# Nanobody replacements against a Streptomyces I36 protein

A phenylalanine, its aromatic ring carried on a strand among polar loops, was the landmark of the site studied here. The target was a Streptomyces protein of peptidase inhibitor family I36, possibly a single domain of it.

Target sequence: MNTRRLLRAAAAAGIVVSAVAMGTGSAGAAEKDGWLTSGEFGLFCFQNQGNSVFDLYLHDDNFSNDYFKGSQSCAGHTTNDWTESYLNLDTYEWSVHTDSNGNGTDGFIPAGYRGDASSNFRNTISSAYLN

Starting nanobody: QVQLQQSGGGLVQAGGSLRLSCAASGRTDSIYFTGWFRQAPGKEREFVGGISGSSGRTTYADSVRGRFTISRDDAKATVYLQMNSLKPEDTAVYYCATLSVPGGVRYPENYDIWGQGTQVTVSS

All structures and binding effects were computed rather than measured, and they may be mistaken. Numbering runs sequentially along each chain, without an antibody scheme. Each design made replacements in the working design, the best binder up to that point, and was compared with it. The starting nanobody had no reliably modelled position on the target.

## Design 1: Y32→F, S54→D and Y107→R

The variant with Y32→F, S54→D and Y107→R was predicted to perform worse than the starting nanobody. The replacements removed a hydroxyl from CDR1 and added charges to CDR2 and CDR3. Neither binder docked convincingly, so contacts could not explain the difference.

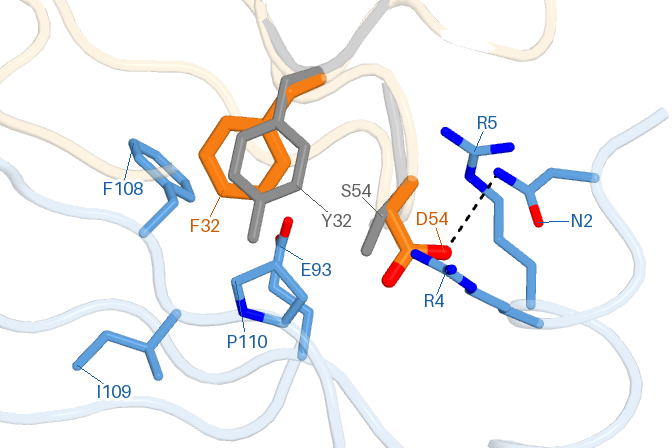
Y32→F and S54→D near target E93, F108 and P110, with the old binder laid onto the new pose, old side chains gray, new ones orange and target residues blue. Only one of the repeated predictions is pictured each time, with dashes for its possible hydrogen bonds; some don't hold up in repeat predictions, and the text doesn't count them.

## Design 2: G104→D

With G104→D, predicted binding got worse. A flexible CDR3 glycine became an acid, but the placement remained too uncertain to suggest a cause.

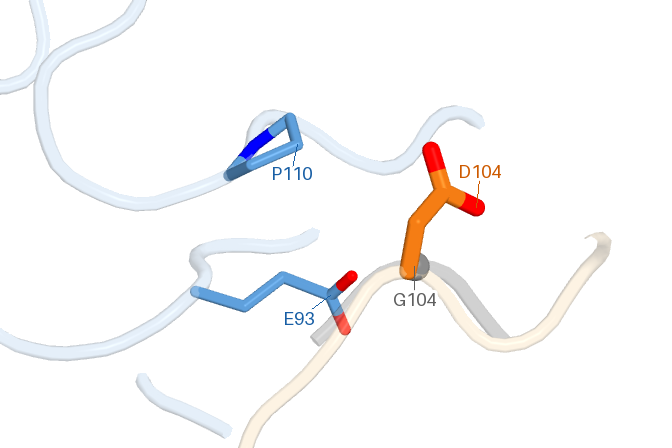
G104→D near target E93 and P110, with the old binder laid onto the new pose.

## Design 3: F33→S

The computed effect of F33→S was unfavorable. CDR1 exchanged an aromatic ring for a small polar group, again without a dependable pose to interpret.

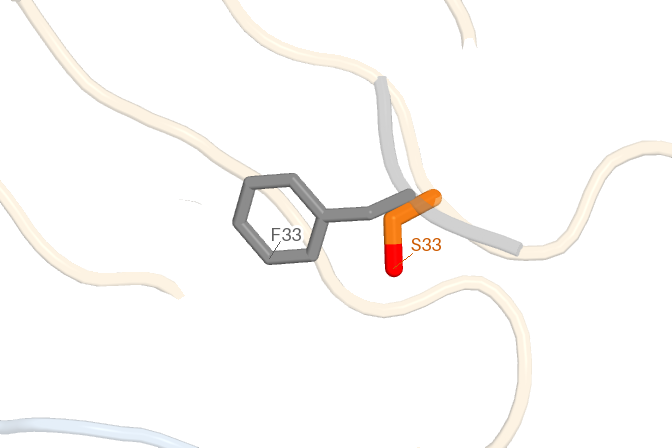
F33→S, with the old binder laid onto the new pose and no target residue close enough to draw.

## Design 4: T59→K, Y107→S and N110→M

Together, T59→K, Y107→S and N110→M looked like a step backward in the predictions. CDR2 gained a positive charge, while CDR3 lost a ring and an amide. No credible interface emerged.

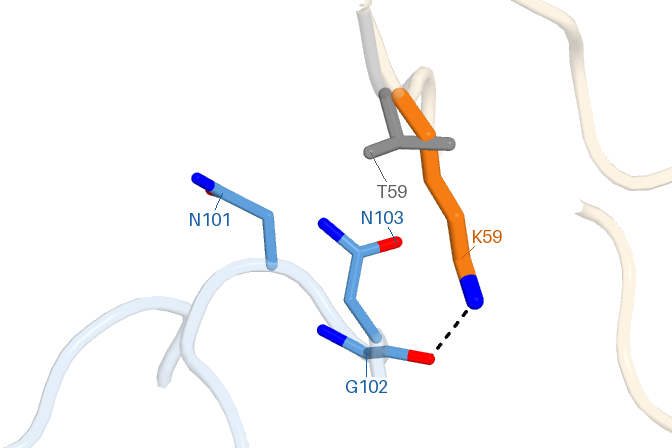
T59→K near target N101, G102 and N103, with the old binder laid onto the new pose.

## Design 5: F33→Q, T59→V and V105→R

The binder carrying F33→Q, T59→V and V105→R was expected to underperform the working design. These replacements touched every CDR but left the docking unresolved, and the starting sequence stayed in place.

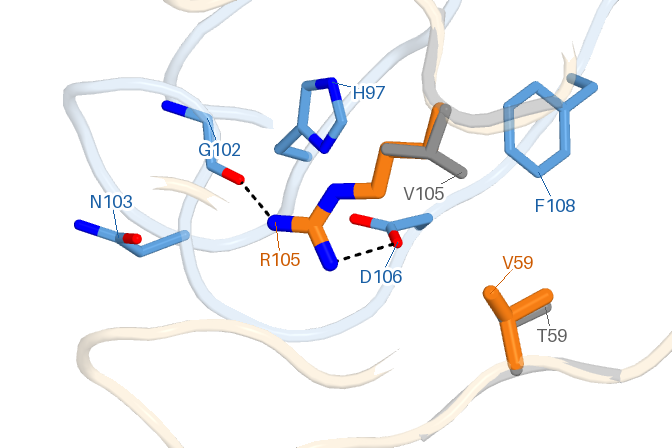
V105→R and T59→V near target H97, D106 and F108, with the old binder laid onto the new pose.

## Design 6: Y32→N

Once Y32→N was introduced, the nanobody became a much tighter binder in the predictions. A credible pose appeared, in which the new CDR1 asparagine hydrogen-bonded to the backbone of target F108. Its short amide probably reached the edge of that strand in a way a bulky aromatic could not. This became the working design.

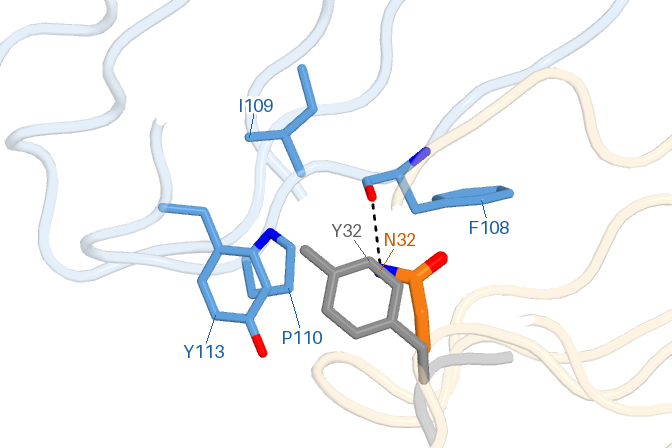
Y32→N beside target F108, I109, P110 and Y113.

## Design 7: F33→L, S54→I and G103→F

The F33→L, S54→I and G103→F variant was predicted to perform far worse than the working design. Binder F33 had rested against target F108, and binder S54 against target P110. Binder G103 had only grazed target D106, G107, S118 and F121.

The variant had no trustworthy pose. A ring at 103 may have crowded the surface, or leucine may have covered target F108 poorly, but the effects could not be separated.

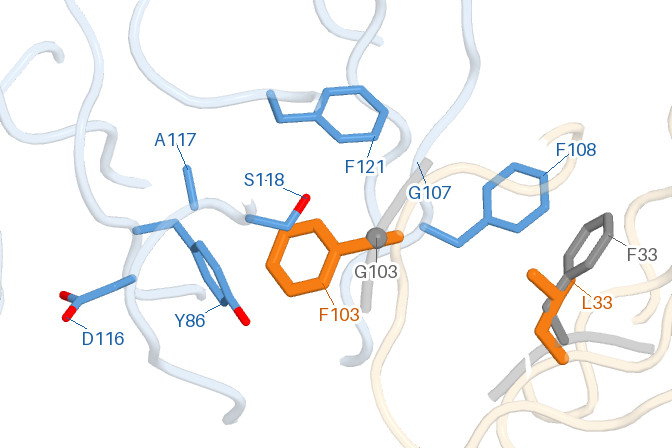
G103→F and F33→L among target residues including G107, F108, S118 and F121.

## Design 8: R57→G, Y107→T and N110→H

With R57→G, Y107→T and N110→H, computed binding got much worse. Binder R57 had lain against target F108 and N131, binder Y107 against target T105 and N120, and binder N110 just within reach of target N120. The pose became uncertain. Removing long side chains from both CDR2 and CDR3 plausibly cost packing, though no single replacement could be blamed.

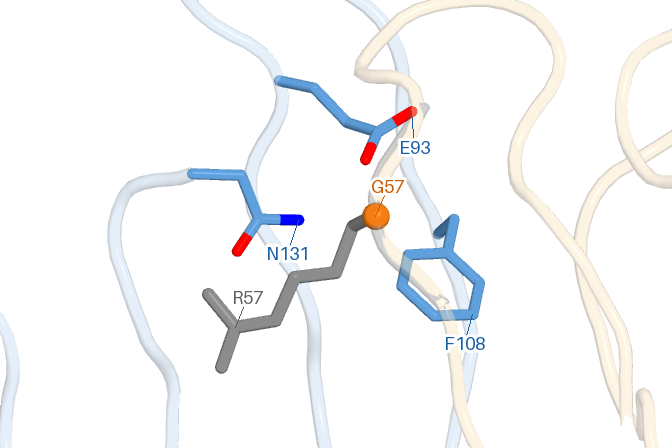
R57→G near target E93, F108 and N131, with the variant laid onto the earlier design's pose.

## Design 9: N110→S

The predicted effect of N110→S was favorable. The CDR3 asparagine had merely brushed target N120, whereas serine hydrogen-bonded to it. The compact hydroxyl presumably met this loop amide at a better distance or angle. S110 joined N32 in the working design.

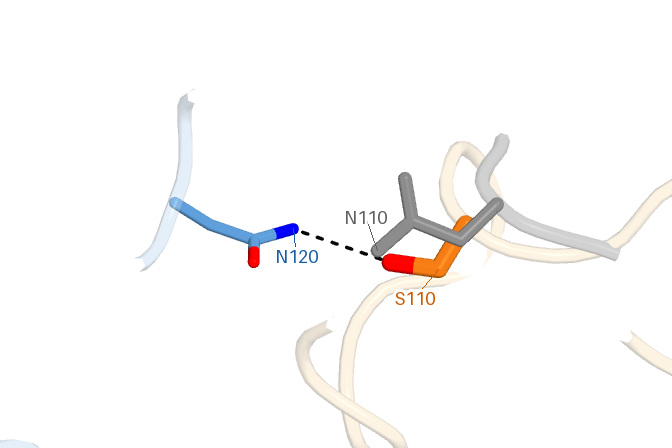
N110→S beside target N120.

## Design 10: T59→L, G103→D and G104→D

The combination of T59→L, G103→D and G104→D looked like an improvement in the modelling. Binder T59 had touched and hydrogen-bonded to target D106. Leucine gave up that bond but lay against both target D106 and F108, a reasonable trade beside a hydrophobic ring.

In CDR3, a glancing glycine at 103 gave way to an aspartate that pressed against target S118 and hydrogen-bonded to it and to target N120. Position 104 exchanged a backbone hydrogen bond to target N120 for packing against target T105, N120 and F121.

Elsewhere, binder S54 left target P110 and hydrogen-bonded to target E93, and binder P102 settled against target F108. Backbone hydrogen bonds from binder S55 to target E93 and from binder R106 to target T105 disappeared.

All three replacements were carried forward, although this comparison could not divide the credit. G104→D alone had been unfavorable in design 2, so its effect may have depended on the surrounding sequence.

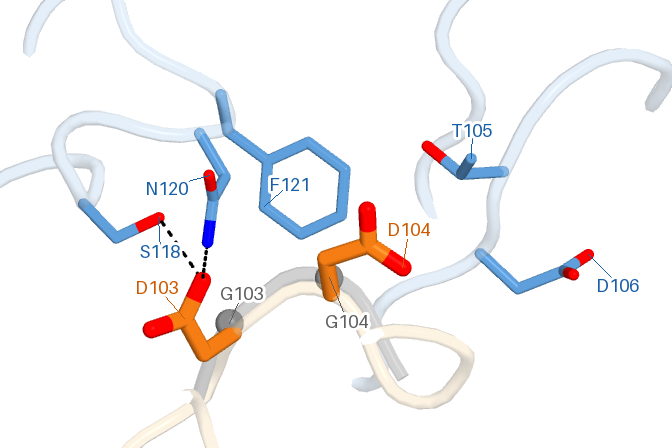
G104→D and G103→D beside target T105, D106, S118, N120 and F121.

## Design 11: D103→A

The binder carrying D103→A was predicted to underperform the working design by a wide margin. Alanine could not supply the aspartate's hydrogen bonds to target S118 and N120, and the model no longer placed the nanobody reliably. This lone replacement suggested that the carboxylate anchored CDR3 in this background.

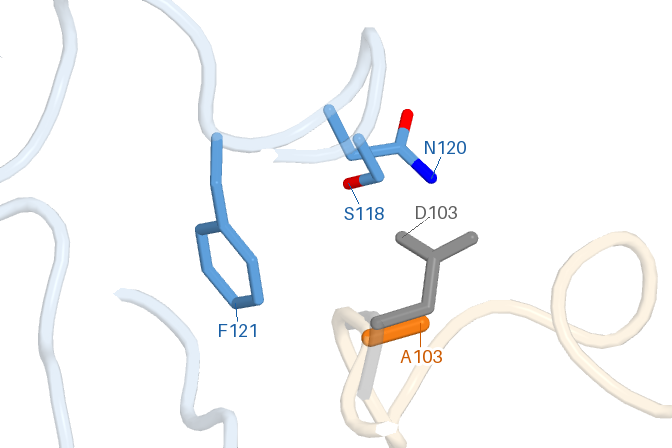
D103→A near target S118, N120 and F121, with the variant laid onto the earlier design's pose.

## Design 12: S55→D, D104→T and R106→K

Once S55→D, D104→T and R106→K were introduced, the nanobody was expected to be a far weaker binder. Binder S55 had hydrogen-bonded to target E93. Aspartate still touched that glutamate and gained a salt bridge to target R4, but it brought like charges together.

Binder T104 lost contact with target T105 and only skimmed N120 and F121. Binder K106 kept the salt bridge to target D106 but lacked arginine's packing on target T105. Repulsion and looser packing could both have contributed, and the variant was dropped.

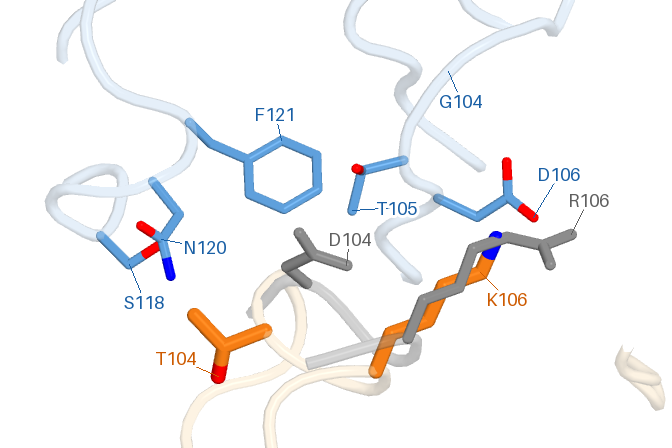
D104→T and R106→K beside target T105, D106, N120 and F121.

## Design 13: Y107→H

The Y107→H variant was predicted to perform on par with the working design. Tyrosine had leaned on target N120, while the smaller histidine ring hardly reached it. That contact apparently mattered little, and Y107 was retained.

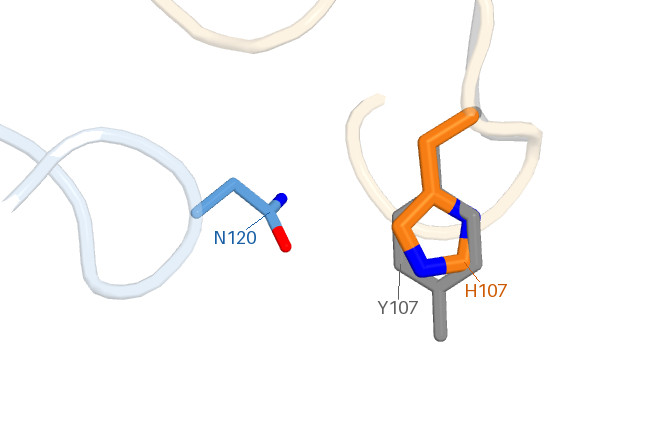
Y107→H beside target N120.

## Design 14: S55→G

With S55→G, computed binding stayed about where it was. Serine had touched and hydrogen-bonded to target E93, and glycine bonded to it through the backbone, which probably compensated. Binder Y107 also lost its packing on target N120, consistent with that contact being minor. The working design kept S55.

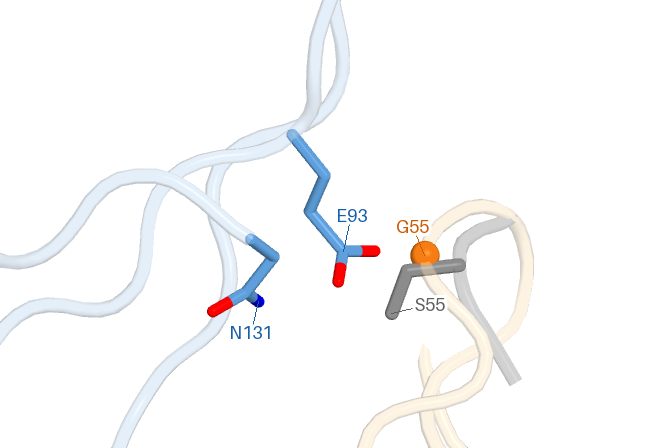
S55→G beside target E93 and N131.

## Design 15: N32→Y, S55→H and P102→I

The predicted effect of N32→Y, S55→H and P102→I was strongly unfavorable. Binder N32 had bonded to the backbone of target F108, and binder S55 to target E93. Binder P102 had nestled against target F108, I109 and Y113.

No dependable pose remained. Restoring tyrosine reversed design 6 and was a likely cause, but extra bulk at 55 or loss of the rigid proline could also have mattered.

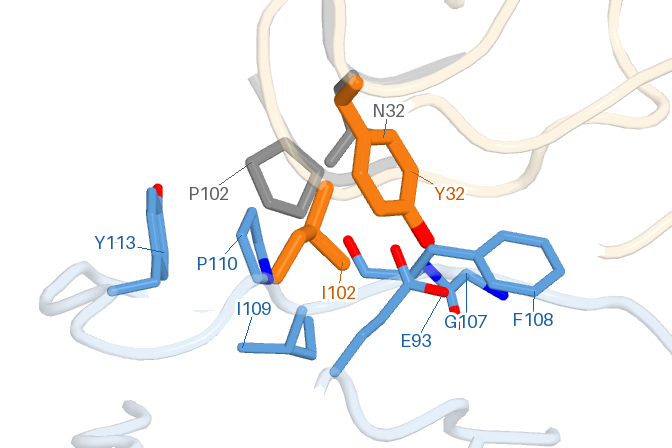
P102→I and N32→Y near target F108, I109, P110 and Y113, with the variant laid onto the earlier design's pose.

## Design 16: D103→S

The D103→S mutant looked like a large step backward in the predictions. Serine lost the hydrogen bonds to target S118 and N120, making only faint contact with them and with target D106, G107 and F121. Taken with the alanine result, this suggested that a small polar group could not substitute for aspartate's reach and charge.

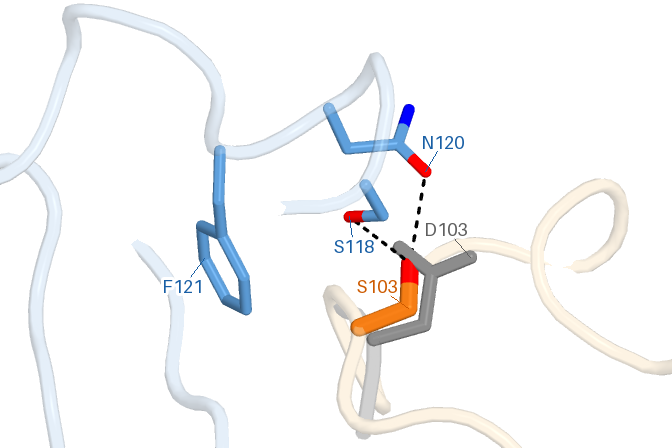
D103→S beside target S118, N120 and F121.

## The resulting binder and what the target favored

Design 10 was the best overall, with a confidently modelled interface and far better predicted binding than the start. It carried Y32→N, T59→L, G103→D, G104→D and N110→S.

Final sequence: QVQLQQSGGGLVQAGGSLRLSCAASGRTDSINFTGWFRQAPGKEREFVGGISGSSGRTLYADSVRGRFTISRDDAKATVYLQMNSLKPEDTAVYYCATLSVPDDVRYPESYDIWGQGTQVTVSS

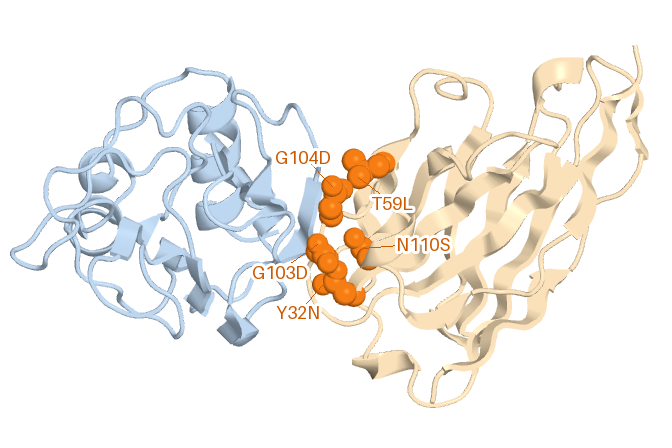
The whole final complex, with the target pale blue, the binder pale orange and side chains that differ from the start as orange spheres.

The predictions most clearly favored a short amide at binder position 32, bonding to the backbone of target F108, and aspartate at 103, bonding to target S118 and N120. Serine at 110 helped when introduced, although its hydrogen bond was absent from the final interface.

The favored model surrounded target F108 with the nonpolar binder residues F33, L59, P102 and V105, along with S52 and R57. Binder R57 also hydrogen-bonded to target S95 and N131, and binder serines 52, 54 and 55 offered hydrogen bonds to target E93. Along the target's T105–D106 stretch, binder D104 packed on T105, while binder V105 paired backbones with D106 and binder R106 formed a salt bridge to it. None of these was tested alone in the docked binder except S55, which tolerated glycine, much as Y107 tolerated histidine.

The predictions argued against restoring tyrosine at 32 or shrinking D103 to alanine or serine. Less certainly, since these came in combinations, they disfavored an acid facing target E93, a ring at 103 and the removal of side chains packed around target F108.